# Shaping a minibinder against Malassezia Peroxin-7

The target was Peroxin-7 from Malassezia, or possibly one domain of it. The site lay mostly on loops, where aromatic side chains sat among charged ones.

Target sequence: MMSVGGEVLSLDWNKYRPMTLATGSTDRAVKVWDMRKSAGGMAAAAPVTESTVLVGHQYAVRGLAWSTHQPSILASASYDMSVRIWNVDDAPPSHQVSVLNTPRMVYPMHKEFVVGVAWSLFEPGLLASTSWDTETHVWPAAA

The starting binder, a helical chain of 64 residues: MPGDRRQRRRIRRELLRIFREWLRRYSLREALRRLRKLIREIFGPNPEAARVLDEIEREYRRAR

Co-folded model of the target and the binder:
Amino acid sequence: MMSVGGEVLSLDWNKYRPMTLATGSTDRAVKVWDMRKSAGGMAAAAPVTESTVLVGHQYAVRGLAWSTHQPSILASASYDMSVRIWNVDDAPPSHQVSVLNTPRMVYPMHKEFVVGVAWSLFEPGLLASTSWDTETHVWPAAA
Amino acid sequence: MPGDRRQRRRIRRELLRIFREWLRRYSLREALRRLRKLIREIFGPNPEAARVLDEIEREYRRAR
């Protein structure tokens, strides 16, 4: 059982790192969970704490996508009309929860709430992001 | 703090546009219900949510 601040609006499992999950919430935080490390065992009922918090979105986080080509790269989309690109491995080590406040990139060009992100399977680093007015932007988010 | 003043104005403008679109399709009561839900989702349990809702309702009344 995971405890998050506010309502969870989005989640995505890491494609390379078993049992690693990202969640996006109405509390404006993106949280990364390592179920193997946090659980300490097989019991799903045991409390799980996040390993990393990604801070900086100004409003709730609505969309998330782990990169298809780079295991540590995560895109987050928010009602603040921006997409943020994070390398979660940039987080400083901590005995408790690591906090990362420096994204690799901030994409501010959407004019409406950003609600979806998806990485290209075929072109490394290419991201599609869509806003509530159904505009879709395709742009190079990571190398 | 929820964000800077410029971002707040952008959010408010977009919410008003959405509310006006909903009023063309739904009753006032239903449009307000949808607006309250959206504002709570955007702002979370932040007291700013109530203020933003009040501002949008006032703006709608002035625009009649």

All effects on binding were estimated from modeled structures, and none was tested experimentally.

At the start, the binder's first two helices lay across the target's Tyr59, Tyr79, Phe113 and Trp132. Binder Arg17 formed a salt bridge with target Glu112, and binder Glu41 formed another with target Arg62. Every change was made to the binder, starting from the current lead and judged against it.

## The two helices and the N-terminus

Changing Arg10 to Leu and Glu41 to Phe decreased predicted affinity. Arg10, in helix 1, had rested against target Met81. Glu41, in helix 2, had touched target Leu9, paired with Arg62 and hydrogen-bonded to Tyr79. Phenylalanine can make neither polar bond, a plausible cost, although the variant could not be placed reliably and either change may have contributed.

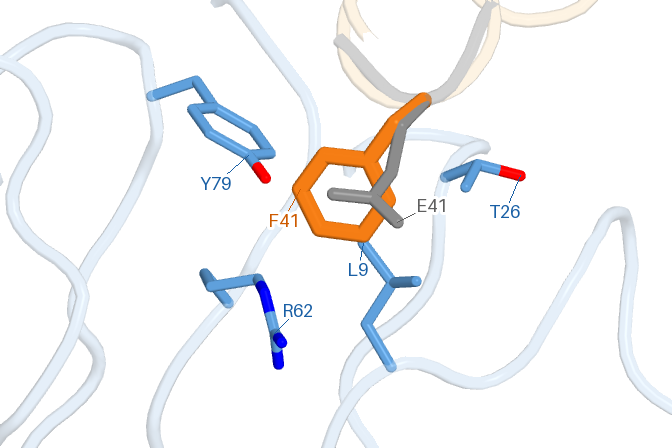
Glu41 to Phe, overlaid on the earlier pose near target Leu9, Arg62 and Tyr79, with the old side chain gray, the new one orange and target residues blue. In every panel, a dashed line is a polar contact in that particular model; the text follows the consensus of the predictions, so the two can differ.

Pro2 to Tyr ranked about the same as the current lead. The proline, at the start of helix 1, had no consistent partner, whereas the tyrosine reached target Arg28. An aromatic ring can stack against arginine, but this peripheral contact apparently added little, and it was not kept.

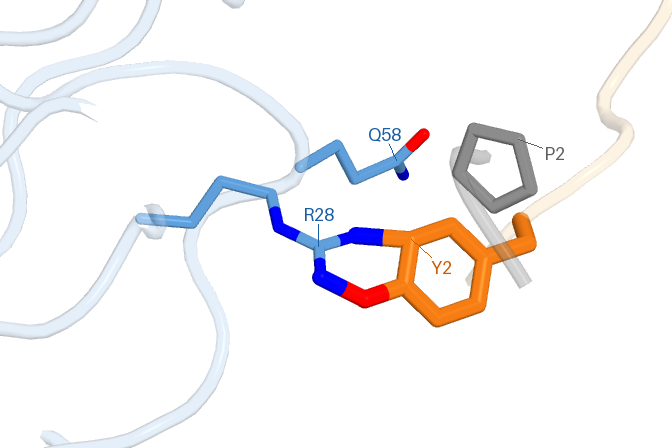
Pro2 to Tyr, with target Arg28 and Gln58.

The design combining Ile11 to Trp and Glu41 to Trp was inferior by the score. Its binding geometry was uncertain. Ile11, in helix 1, had nestled against target Tyr59 and Phe113, where an indole may have been too large, while Trp41 gave up the charge that complemented target Arg62.

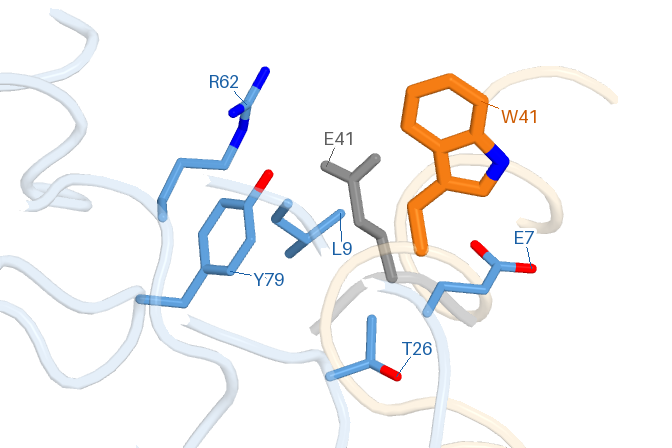
Glu41 to Trp, overlaid on the earlier pose near target Leu9, Arg62 and Tyr79.

Pro2 to Ile together with Leu15 to Phe also ranked lower. Leu15, in helix 1, had leaned on target Phe113, while Pro2 had contributed no regular contact. The larger ring might have crowded Phe113, but without a dependable model of the complex, the cause stayed open.

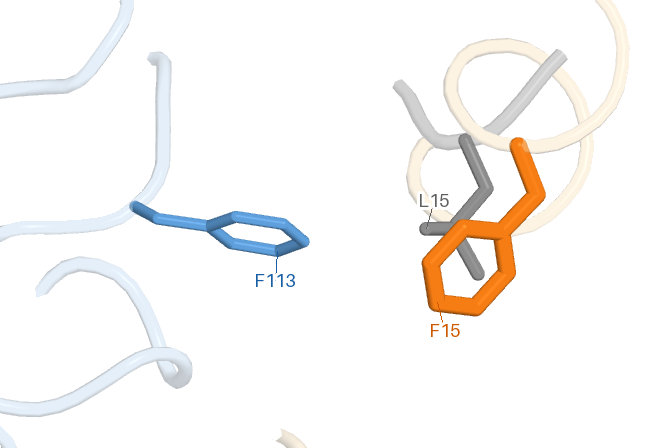
Leu15 to Phe, with target Phe113.

With Ile11 to Gln and Phe43 to Leu, predicted affinity decreased. Both original side chains had touched target Tyr59, with Phe43 reaching it from helix 2. No clear binding arrangement emerged. A polar amide may have suited the greasy surface of target Tyr59 and Phe113 poorly, though the lost ring at position 43 could also have mattered.

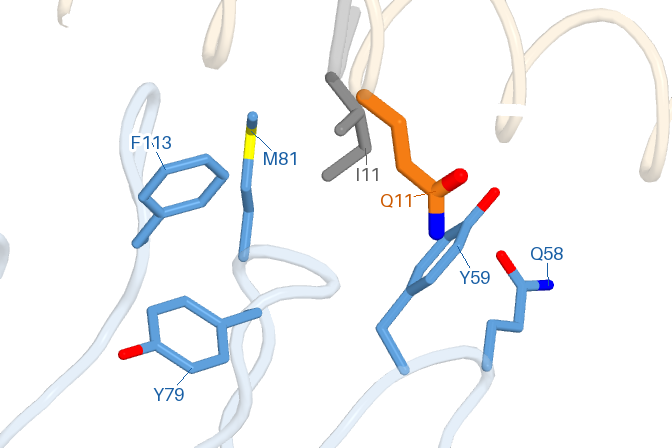
Ile11 to Gln, overlaid on the earlier pose near target Tyr59, Met81 and Phe113.

Arg10 to Thr, paired with Leu15 to Trp, ranked below the current lead. Threonine offers much less reach toward target Met81, and tryptophan needs much more room beside target Phe113. Either could explain the result, since the variant's position on the target was unresolved.

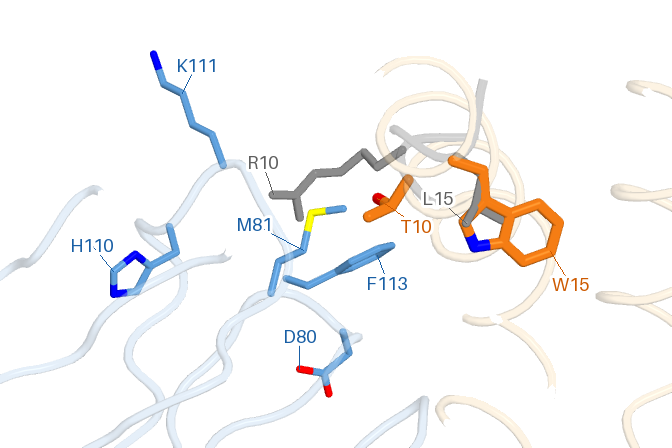
Arg10 to Thr and Leu15 to Trp, overlaid on the earlier pose near target Met81 and Phe113.

## Around the target's tyrosines

Glu41 to Asp with Ile42 to Gly was inferior by the score. Ile42, in helix 2, had fitted against target Tyr59, Tyr79 and Phe113 while its backbone hydrogen-bonded to that of Ala60. Glycine removes that side chain and tends to loosen helices, and aspartate shortens the reach toward target Arg62. Both were plausible liabilities, but the modeled placement was too doubtful to confirm either.

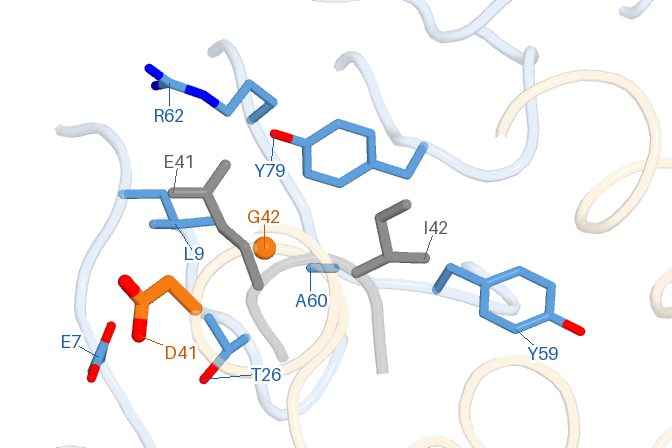
Glu41 to Asp and Ile42 to Gly, overlaid on the earlier pose near target Tyr59, Arg62 and Tyr79.

Ile11 to Val with Phe43 to Met increased predicted affinity, and this design became the current lead. Val11 still touched target Tyr59 and Phe113. Met43 stayed against Tyr59 and added a backbone hydrogen bond to target Arg28.

Elsewhere, binder Glu48 in helix 3 gained a salt bridge to target Arg28 and a hydrogen bond to Tyr59, and binder Asp4 bonded to target Gln58. Binder Gln7 lost touch with target Tyr59, as did binder Leu38 with target Tyr79. Slimmer hydrophobic side chains may have let the binder settle differently, although neither change could be credited alone.

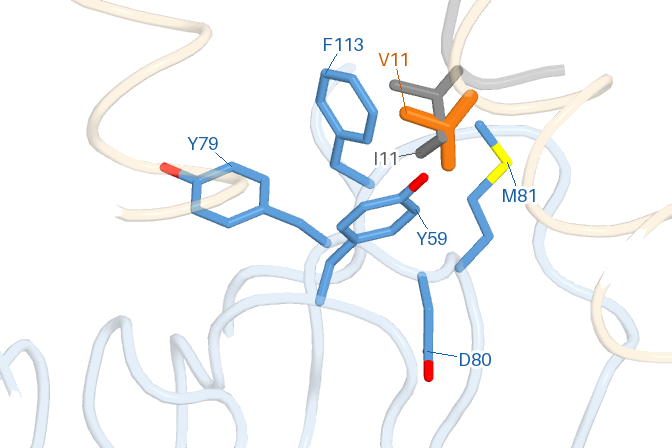
Ile11 to Val, with target Tyr59, Met81 and Phe113.

Asp4 to Asn plus Ile42 to Phe ranked far lower. Asp4, in helix 1, had held target Gln58, but asparagine can also form hydrogen bonds. Crowding by Phe42 among the target's aromatic rings therefore seemed the likelier problem, though no trustworthy geometry was available to check it.

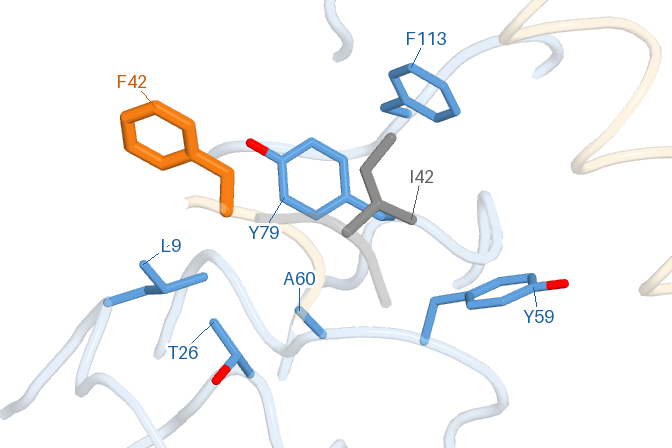
Ile42 to Phe, overlaid on the earlier pose near target Tyr59, Tyr79 and Phe113.

## Helix 1 along the target's loops

Glu14 to Lys and Arg17 to Ala left predicted affinity essentially unchanged. Glu14 had touched target Met81, Glu112 and Phe113, placing two negative charges close together. Lys14 kept those contacts and formed a salt bridge with Glu112, while Ala17 lost the one arginine had made. Gain and loss may have canceled, and neither change was retained.

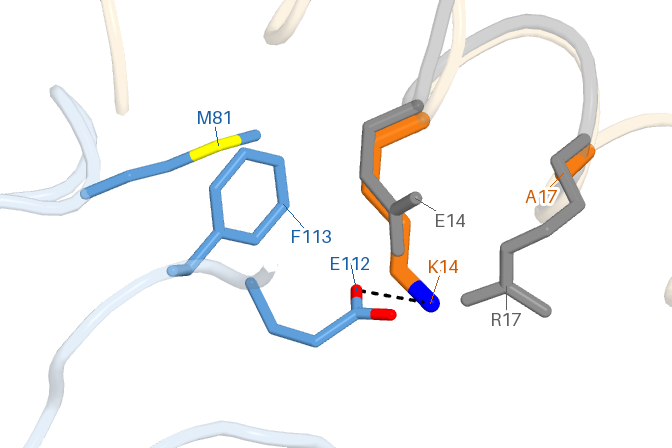
Glu14 to Lys and Arg17 to Ala, with target Met81, Glu112 and Phe113.

The design carrying Leu15 to Gln and Arg17 to Met was far inferior by the score. It put a polar group where leucine had met target Phe113 and removed the positive partner of target Glu112. Glu14 was still present, so its repulsion may have gone unbalanced. This remained conjecture, as the complex could not be modeled convincingly.

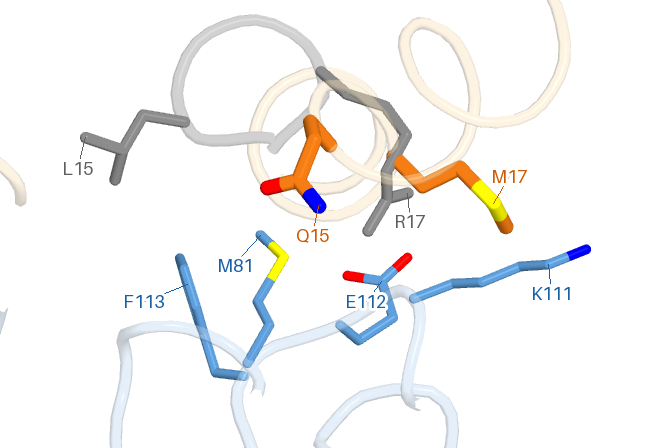
Leu15 to Gln and Arg17 to Met, overlaid on the earlier pose near target Glu112 and Phe113.

Glu14 to Val, on its own, produced a large increase in predicted affinity and became the current lead. Valine touched the same target residues, Met81, Glu112 and Phe113. It probably helped by removing the repulsion and presenting a nonpolar surface to Phe113. Unlike the Lys14 design, this one also kept Arg17. Binder Gln7 regained target Tyr59, while binder Asp4 let go of target Gln58.

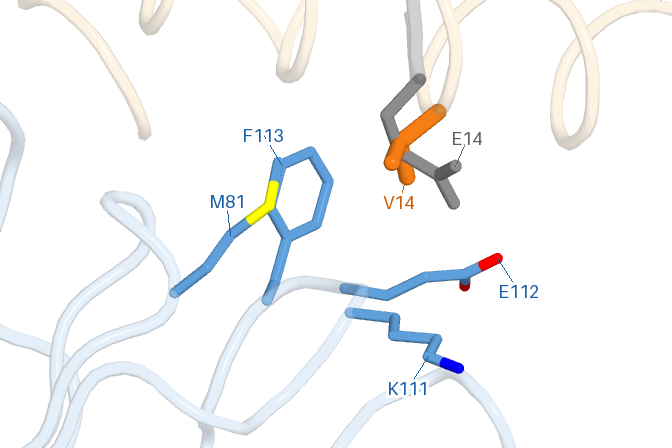
Glu14 to Val, with target Met81, Glu112 and Phe113.

Gln7 to Leu with Ile18 to Gln ranked higher, and both changes were carried forward. Leu7 gave up a hydrogen bond to the backbone of target Asp80, but still touched Gln58, Tyr59 and Asp80 and added Met81. Gln18 kept isoleucine's contact with target Trp132 but lost Phe113.

Nearby, binder Arg10 bonded to the backbone of target Lys111, Val14 reached target Trp132, and both Val11 and Val14 left target Met81. Leucine plausibly suited the nonpolar surfaces of Tyr59 and Met81, but its share of the gain was not isolated.

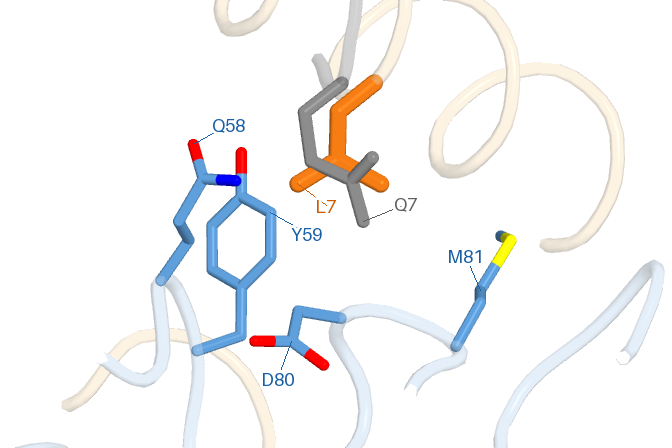
Gln7 to Leu, with target Gln58, Tyr59, Asp80 and Met81.

Gln18 to Leu decreased predicted affinity. Both side chains lay against target Trp132, but with leucine, binder Val14 no longer reached that ring, as had also been true with Ile18. The unbranched glutamine may have let the helix sit more snugly, so a greasier side chain was not automatically preferable beside an aromatic.

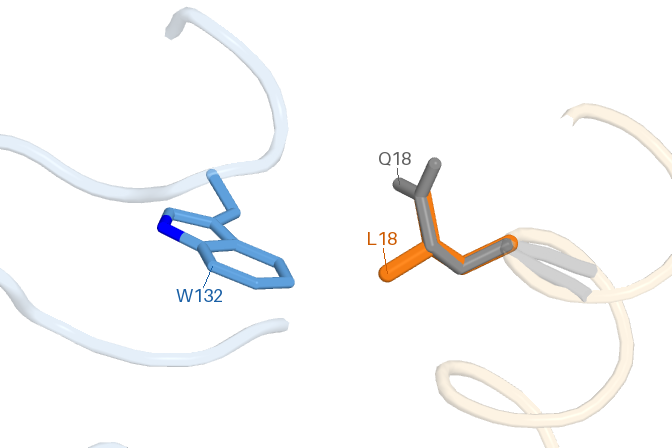
Gln18 to Leu, with target Trp132.

## Helix 2 and the salt bridges

Leu23 to Ala with Ile42 to Val ranked roughly level, and the current lead stayed. Position 23, in helix 1, had no persistent target contact either way. Val42 preserved the contacts with target Tyr59, Tyr79 and Phe113 and the backbone bond to Ala60, suggesting that a slightly smaller branched side chain sufficed.

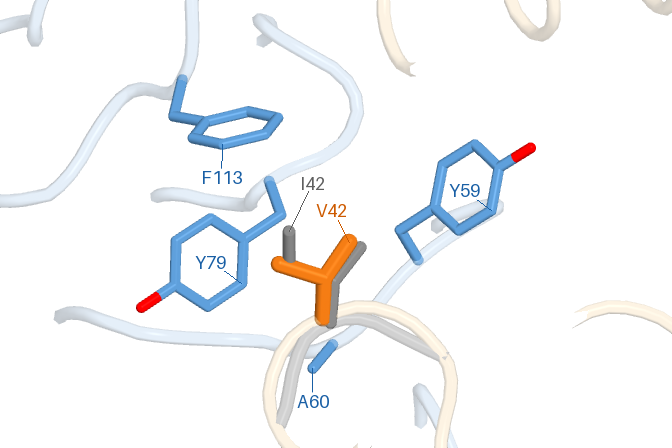
Ile42 to Val, with target Tyr59, Ala60, Tyr79 and Phe113.

Arg17 to Gln with Glu41 to Asp was inferior by the score. Gln17 only grazed target Glu112. Asp41 lost glutamate's contacts with target Leu9, Arg62 and Tyr79 and sat near another acid, target Glu7. Binder Met43 also lost its backbone bond to target Arg28. Aspartate appeared too short for the job, but two salt bridges vanished together, so their costs could not be separated.

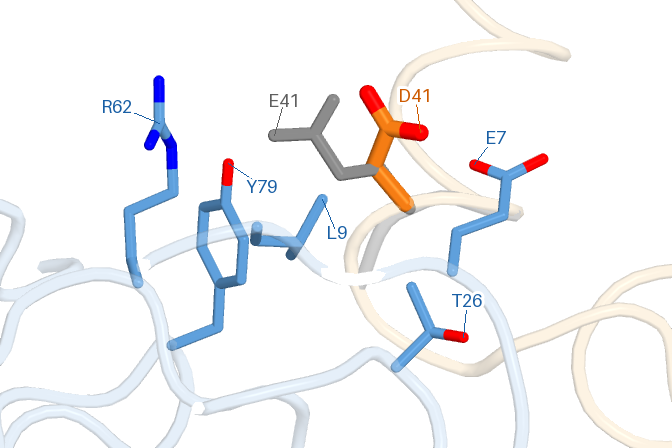
Glu41 to Asp, with target Glu7, Leu9, Arg62 and Tyr79.

## What the target wants from a binder

The best design overall carried Gln7 to Leu, Ile11 to Val, Glu14 to Val, Ile18 to Gln and Phe43 to Met. It ranked far higher than the start, and its interface was predicted with confidence.

Final sequence: MPGDRRLRRRVRRVLLRQFREWLRRYSLREALRRLRKLIREIMGPNPEAARVLDEIEREYRRAR

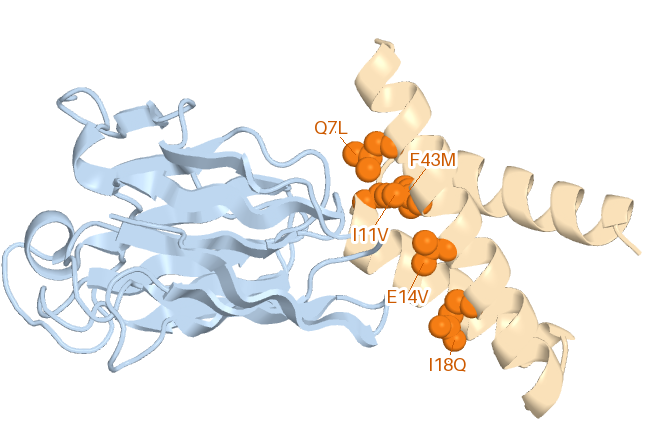
The final complex, with the target pale blue, the binder pale orange and side chains differing from the start as orange spheres.

The predictions favored modestly sized hydrophobic side chains against the target's aromatic patch: Leu7 and Met43 by Tyr59, Val11 by Tyr59 and Phe113, Val14 by Phe113 and Trp132, and Ile or Val at position 42 by Tyr59, Tyr79 and Phe113. Binder Leu38 and Gln18 covered target Trp132, with glutamine preferred over leucine at position 18.

Around that patch, the favored design used long charged side chains. Binder Glu41 reached target Arg62 and Tyr79, Glu48 met target Arg28 and Tyr59, Arg17 paired with target Glu112, and Arg10 bonded to the backbone of target His110 and Lys111.

The clearest thing to avoid was an acid at position 14, beside target Glu112. Designs that replaced Arg10, Leu15 or Glu41, put Trp or Gln at position 11, or put Gly or Phe at position 42 also ranked lower, though each carried a second change, making those warnings less certain.